User: The target is a DUF3024 domain-containing protein from a Deltaproteobacteria bacterium, possibly just one domain, and the binder is a nanobody.

Target sequence: MAAGREGDELMADFTEAYVRRALEPRLRGHGTIEVQQSGPSGFTIIHHYTSEWNGRPVSLPIARLRPNGNMLRLYWKRANGRWAPYQSNGHGQFVDSLDSCLKEIDADRWRCFWG

Starting design: QVQLQESGGGLVQAGGSLRLSCAASERDPSIIAMGWFRQGPGKEREFAAAISRDGELTYYADSVKGRFTISRDNDKNTVYLQMNSLKPDDTAVYYCAAYLPFTFTTKKIEDAYHYWGQGTQVTVSS

Folding the sequences together gives this model.
């Protein structure tokens, strides 16, 4: 299996396409975005890059999304390595469409996602 | 809850054209794509075409590339499948389906589609 998936996988995997299209432009060519299934029905977004410090590859989990009804609950990884619910503006859990979650990840207003 | 209604199926001669429509009963921000699957006599259901909500991504099965065109109108509650140069092998029940971003790594692409229409019959006679 070249590059991790069969070449006959259909191009209709819209979740991965949406996430990559939304997030890869901010990287300006510094690494790639991978979407990995996480549990039975959620996914983790991973930034793969080469460290400018030591030249070593890094795979950084930046966000996790889990279904909540027909929307997605957004998580971020704290410095202690634990996943925590994202709480934009300090109230409640962030549960919204994929587009809204990706806007929050891209903006990174609270420096939660990109390390 | 979103309901999907297909229309435009029927009987057509080989070489002819049909246009299928799929209307969603309401706008649903959780849907990120819509598409068409088909099931021919004695065959498993297979993917035919899909389009993202914003219209920027389209995908086609190899068996329909160049003959089928998927599109959506500006109000985004309806998608269309223009089927040209129809062949007897295109005879199938065509299902509209809506994609939600819950599961994406299965071996069956159809498992990623959460809402389904009832299907519309397309019959291509030789």
């Amino acid at each position: 299996m070249a590059a991790g998936r069969e070449g006959d996988e259909l191009m209709a995997d819209f979740t991965e396409a949406y996430v990559r299209r939304a997030l890869e432009p901010r990287l300006r060519g510094h690494g790639t975005i991978e979407v990995q299934q996480s549990g039975p029905s959620g996914f983790t977004i991973i930034h793969h890059y080469t460290s400018e410090w030591n030249g070593r590859p890094v795979s950084l989990p930046i966000a996790r999304l889990r279904p909540n009804g027909n929307m997605l609950r957004l998580y971020w990884k704290r410095a202690n390595g634990r996943w925590a619910p994202y709480q934009s503006n300090g109230h409640g859990q962030f549960v919204d469409s994929l587009d809204s979650c990706l806007k929050e990840i891209d903006a990174d207003r609270w420096r939660c996602f990109w390390g | 809850q979103v309901q999907l209604q297909e229309s435009g199926g029927g009987l057509v001669q080989a070489g002819g054209s049909l246009r299928l429509s799929c209307a969603a009963s309401e706008r649903d921000p959780s849907i990120i794509a819509m598409g068409w699957f088909r099931q021919g006599p004695g065959k498993e259901r297979e993917f035919a075409a899909a389009i993202s909500r914003d219209g920027e991504l389209t995908y086609y099965a190899d068996s329909v590339k160049g003959r089928f065109t998927i599109s959506r109108d500006n109000d985004k509650n309806t998608v269309y499948l223009q089927m040209n140069s129809l062949k007897p092998d295109d005879t199938a029940v065509y299902y509209c389906a809506a994609y939600l971003p819950f599961t994406f790594t299965t071996k069956k692409i159809e498992d990623a589609y959460h809402y389904w229409g009832q299907g519309t019959q397309v019959t291509v006679s030789s």

How does the nanobody sit?

Expert: All structures and binding outcomes here are model predictions, not measurements. Numbering runs sequentially along each chain.

The binder's Ile32, Ala33, Ala50, Ser52, Leu57, Tyr59 and Tyr99 gather around Phe14 on a target helix. CDR1 and CDR3 also reach the target loop containing Asn70. In CDR2, Arg53 and Asp54 form salt bridges with target Asp99 and Arg21, respectively. This is our initial reference, the design against which binder replacements are compared.

User: Is the effect of aspartate 28 to valine and tyrosine 99 to phenylalanine on affinity positive, negative, or null?

Expert: Negative, the model predicts. Binder Tyr99 packs against target Phe14 and Thr15 and hydrogen-bonds to the latter. Phe99, lacking the hydroxyl, meets target Met11 instead, and the pose shifts. Position 28 loses only a faint contact, so the missing hydrogen bonds are the likelier cause.

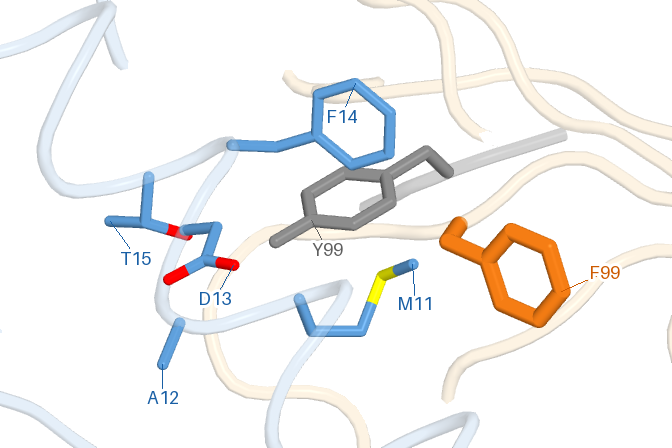
Tyrosine 99 to phenylalanine near target Met11, Phe14 and Thr15, with the old side chain gray, the new orange and the target blue. Each close-up shows one of several predicted models, with close polar atoms joined by dashes; the text counts only contacts that most of the models share.

User: If we make serine 30 to threonine and serine 52 to threonine, do we lose affinity?

Expert: Yes, predicted affinity falls sharply. Binder Thr30 still touches target Asn70 but loses serine's hydrogen bonds to it, while Thr52 keeps its contacts with target Phe14 and Tyr18. Either added methyl could be crowding its site.

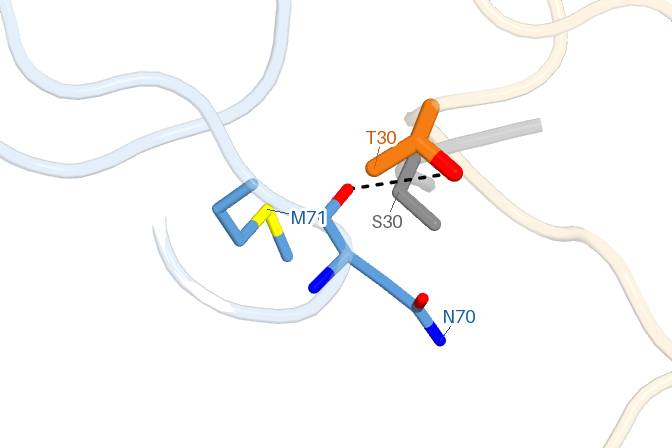
Serine 30 to threonine beside target Asn70 and Met71.

User: Will glutamate 56 to glycine and tyrosine 113 to phenylalanine let the binder engage the target more strongly?

Expert: Yes, more strongly in the prediction, making this the reference. Binder position 56 only grazes target Arg21 either way. Tyr113 brushes target Phe14, whereas Phe113 settles against target Met11. A nonpolar ring plausibly suits methionine, though either replacement could be responsible.

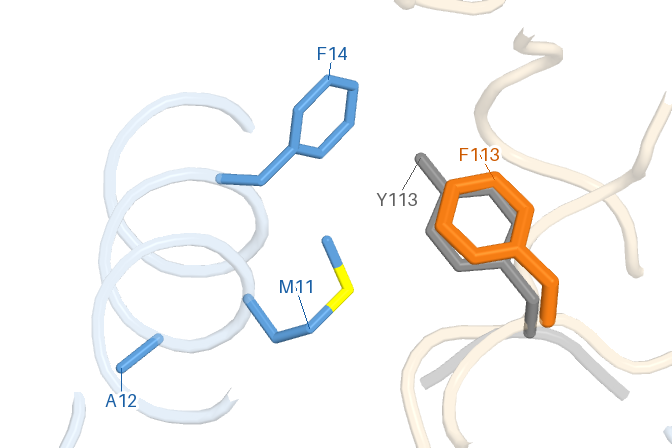
Tyrosine 113 to phenylalanine near target Met11 and Phe14.

User: Is the design with glycine 56 to glutamate and phenylalanine 102 to threonine an improvement over the reference?

Expert: No, its predicted binding is on par, and the reference stays. The restored Glu56 forms a salt bridge with target Arg21, and Thr102 retains the contacts with target Pro67, Asn70 and Leu72. The two effects may be small or may cancel.

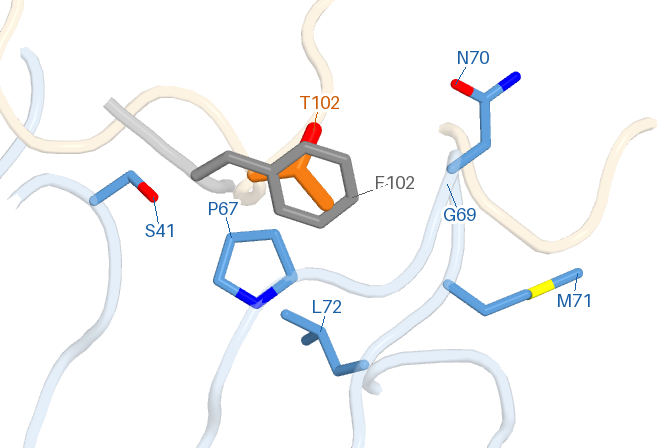
Phenylalanine 102 to threonine near target Pro67, Asn70 and Leu72.

User: How do threonine 105 to arginine and alanine 112 to phenylalanine affect affinity?

Expert: Positively, by prediction, so both carry forward. The contacts hardly explain it: the binder's old side chains touch target Gln37 and Met11, respectively, and neither new one has a steady partner. Binder Tyr99 gains a hydrogen bond to target Thr15's backbone, but binder Phe104 loses packing.

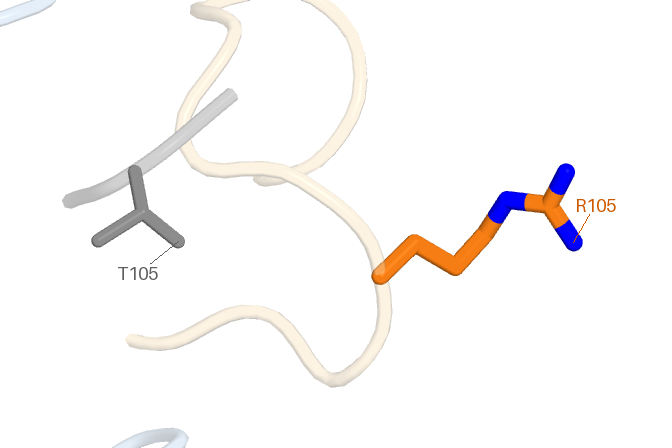
Threonine 105 to arginine, with the old binder laid onto the new pose and no target residue close enough to draw.

User: Do we lose affinity with phenylalanine 102 to isoleucine?

Expert: No, the model says we gain it, and this becomes the reference. Both side chains at this CDR3 position pack against target Pro67 and Asn70. The contacts show no cause, but a smaller, branched hydrophobic group may fit this loop better.

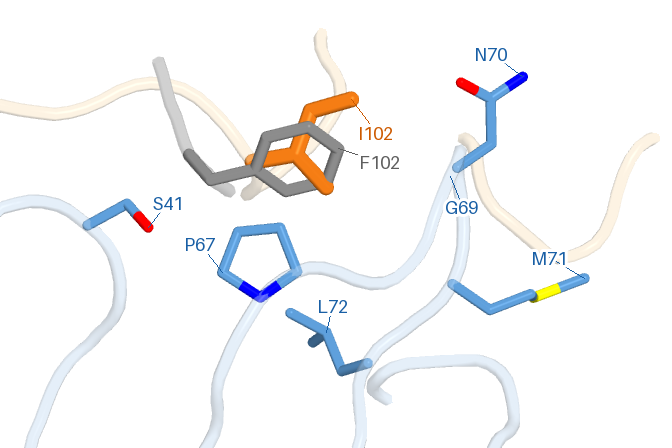
Phenylalanine 102 to isoleucine beside target Pro67 and Asn70.

User: Will leucine 100 to phenylalanine and isoleucine 109 to lysine strengthen engagement?

Expert: No, it is predicted to be much weaker. Binder position 100 stays on target Asn70, though neighboring Ile102 loses that contact. Lys109 reaches target Asp8, giving up isoleucine's packing on target Met11. Lost hydrophobic cover or the bulkier Phe100 could account for the drop.

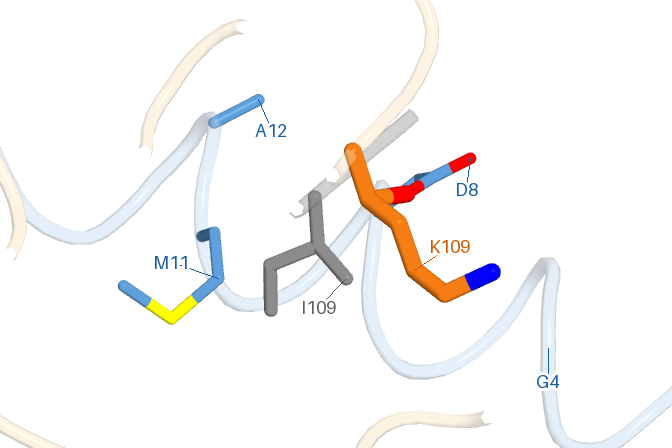
Isoleucine 109 to lysine near target Asp8 and Met11.

User: Do serine 30 to proline and phenylalanine 104 to isoleucine improve on the reference?

Expert: No, they are a large predicted step backward, with no reliable pose. In the reference, Ser30 touches target Asn70 and Met71, and Phe104 lies across target Gln37, Ser41, Gly42, Phe43 and Pro67. Proline may distort CDR1, or isoleucine may cover that broad patch poorly.

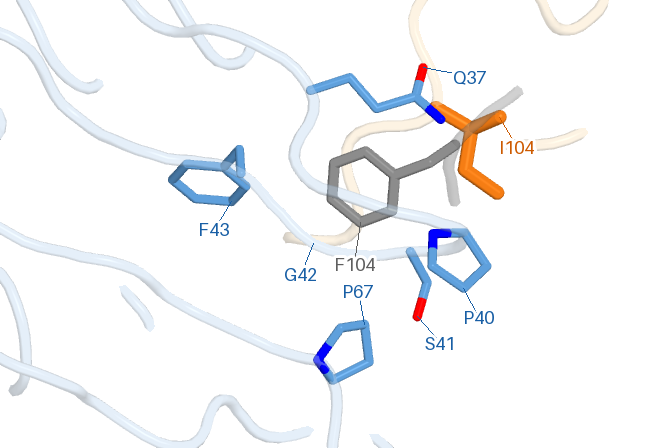
Phenylalanine 104 to isoleucine, laid onto the earlier pose near target Gln37, Phe43 and Pro67.

User: What is the effect of tyrosine 59 to valine on affinity?

Expert: Essentially null in the model, so Tyr59 stays. Valine keeps the binder's contacts with target Leu10 and Met11, exchanging Phe14 for Gly7. A smaller hydrophobic group apparently suffices here.

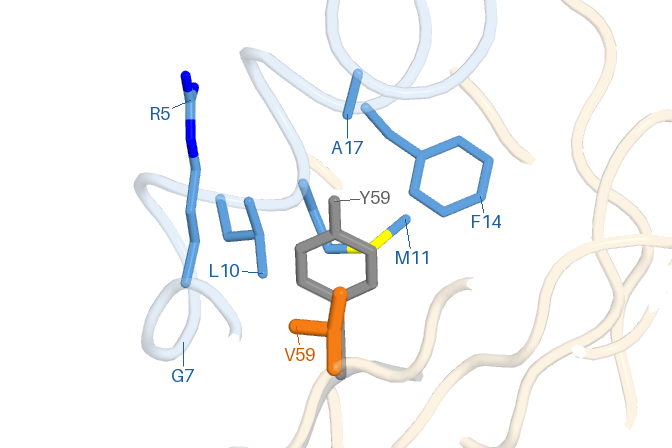
Tyrosine 59 to valine near target Gly7, Leu10, Met11 and Phe14.

User: If we make tyrosine 99 to methionine, does affinity suffer?

Expert: Yes, predicted affinity falls steeply, and the model cannot place the binder confidently. Its Tyr99 packs on target Met11 and Phe14 and hydrogen-bonds to Thr15. Methionine, like phenylalanine earlier, lacks the hydroxyl, suggesting that hydrophobic bulk alone is insufficient.

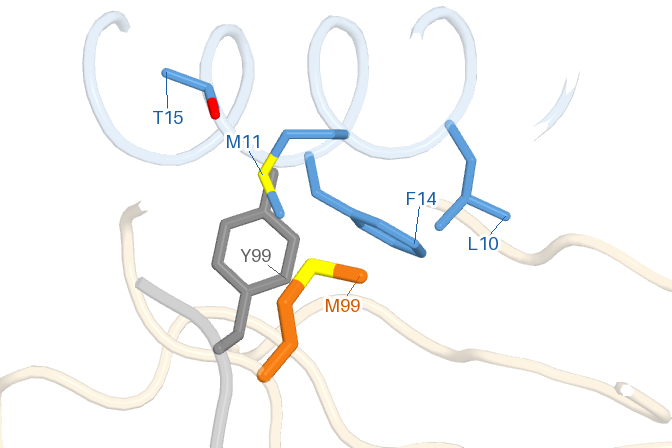
Tyrosine 99 to methionine near target Met11, Phe14 and Thr15.

User: Will arginine 53 to leucine and arginine 105 to histidine tighten binding?

Expert: No, the model expects weaker binding. Binder Leu53 cannot keep the salt bridge to target Asp99. Arg105 rests on target Pro40 in the reference, whereas His105 only skims target Gln37, and the pose moves. The broken charge pair is a plausible cause, though it is not isolated.

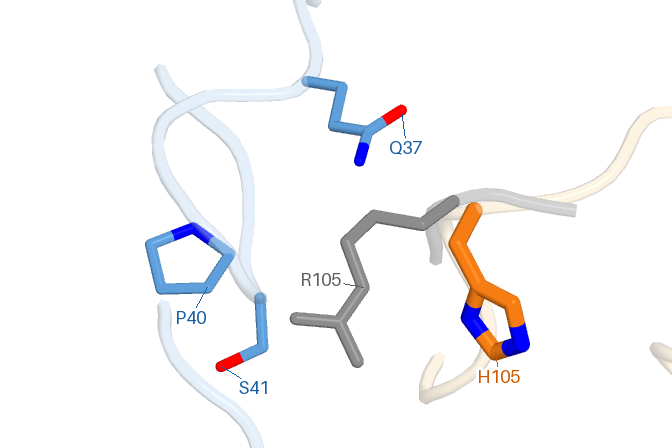
Arginine 105 to histidine near target Gln37 and Pro40.

User: Is the design with arginine 105 to asparagine and tyrosine 115 to phenylalanine an improvement?

Expert: No, it is predicted to match the reference, which stays. Binder Asn105 trades packing on target Pro40 for hydrogen bonds to its backbone and to Gln37. Phe115 loses tyrosine's hydrogen bond to target Asn70, perhaps offsetting that gain.

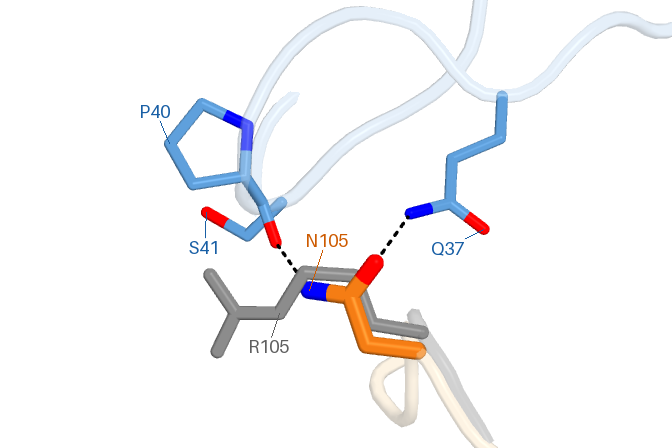
Arginine 105 to asparagine near target Gln37 and Pro40.

User: What do serine 30 to leucine and phenylalanine 113 to histidine do to affinity?

Expert: The predicted effect is strongly negative, and no dependable pose emerges. Leucine may crowd target Asn70 and Met71, where serine sits, while polar histidine may suit target Met11 less than phenylalanine does. Their contributions cannot be separated.

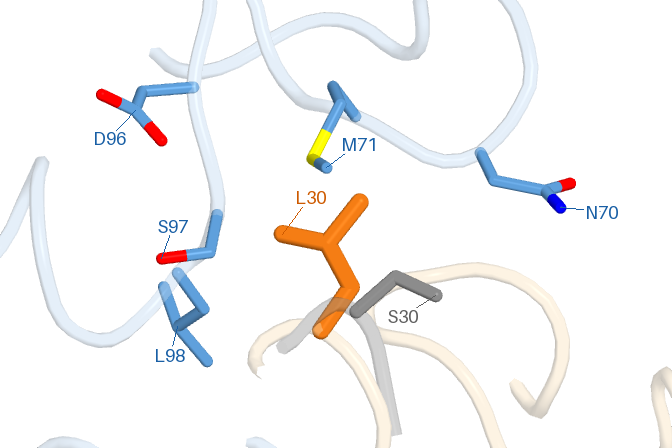
Serine 30 to leucine, laid onto the earlier pose near target Asn70 and Met71.

User: Do we lose affinity with leucine 57 to tyrosine and lysine 107 to leucine?

Expert: Yes, computed affinity falls. Binder Tyr57 keeps leucine's contacts with target Phe14 and Ala17 but loses Arg21, and binder Ser52 slips off target Tyr18. Position 107 has no steady contact either way, so the larger ring at 57 seems the likelier cause.

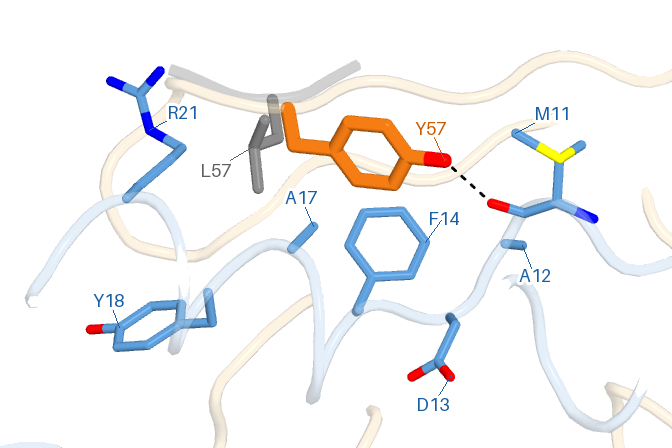
Leucine 57 to tyrosine near target Phe14, Ala17 and Arg21.

User: Will serine 30 to glutamine let the binder engage more strongly?

Expert: No, less strongly, the model predicts. Glutamine keeps the contacts with target Asn70 and Met71 and even adds Ser97. Together with the threonine, proline and leucine designs, this suggests that the site prefers a small side chain.

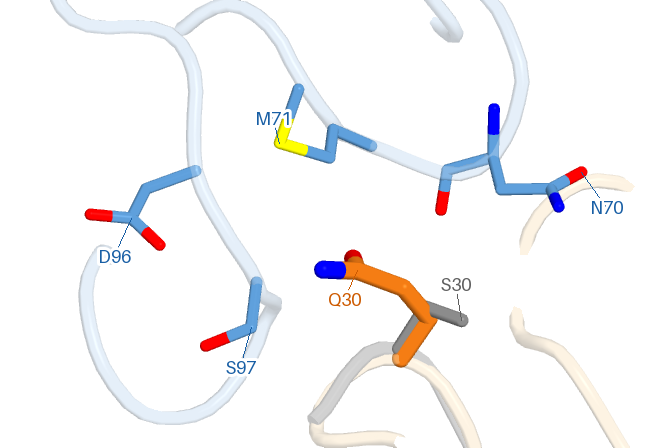
Serine 30 to glutamine near target Asn70, Met71 and Ser97.

User: Does proline 101 to leucine improve on the reference?

Expert: No, predicted binding is far poorer. Binder Pro101 packs on target Leu98, while leucine finds no stable partner. Binder Ile32 also loses target Phe14, and Phe47 and Ala50 lose target Met11. Proline's rigid ring may hold CDR3 in shape.

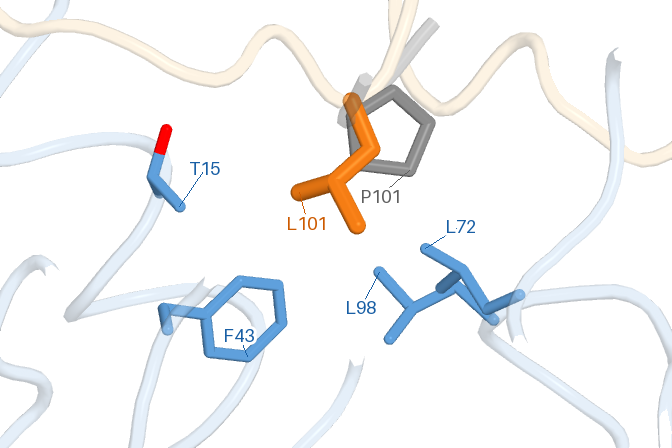
Proline 101 to leucine near target Phe43, Leu72 and Leu98.

User: Is the effect of proline 101 to alanine positive, negative, or null?

Expert: Strongly negative in the prediction. Alanine only grazes target Phe43, Leu72 and Leu98, the pose shifts, and the same Phe14 and Met11 contacts disappear. Since larger and smaller side chains both fare badly, proline's shape and backbone constraint probably matter more than size.

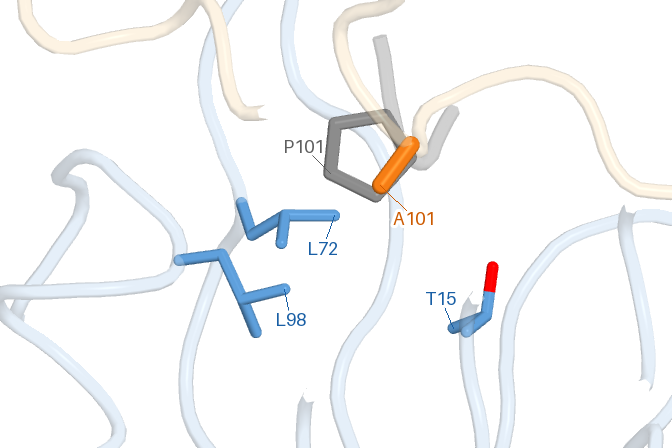
Proline 101 to alanine near target Thr15, Leu72 and Leu98.

User: Which design comes out best, and what does this target want?

Expert: The best carries glutamate 56 to glycine, phenylalanine 102 to isoleucine, threonine 105 to arginine, alanine 112 to phenylalanine and tyrosine 113 to phenylalanine. It is predicted to bind far better than the start, with a confidently modelled interface.

Final design: QVQLQESGGGLVQAGGSLRLSCAASERDPSIIAMGWFRQGPGKEREFAAAISRDGGLTYYADSVKGRFTISRDNDKNTVYLQMNSLKPDDTAVYYCAAYLPITFRTKKIEDFFHYWGQGTQVTVSS

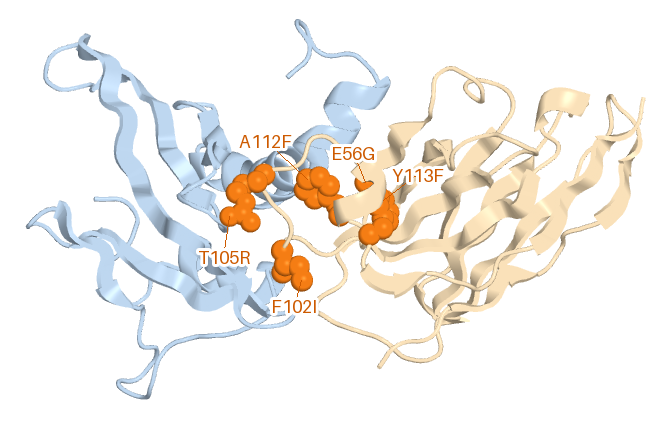
The whole final complex, with the target pale blue, the binder pale orange and side chains that differ from the start as orange spheres.

The predictions favor hydrophobic cover over target Met11 and Phe14, with binder Tyr99 also hydrogen-bonding to target Thr15. They favor rigid Pro101 against target Leu98, and small Ser30 and branched Ile102 at the target's Asn70 loop. Evidence from paired replacements, which is less certain, supports nonpolar Leu57, Ile109 and Phe113 along the target helix, aromatic Phe104 near target Phe43, and positive Arg53 opposite target Asp99.

Binder position 59 tolerates valine, and 105 appears to accept asparagine. The predictions argue against enlarging Ser30, replacing Pro101, removing the Tyr99 hydroxyl or putting polar side chains in place of the nonpolar ones covering target Met11.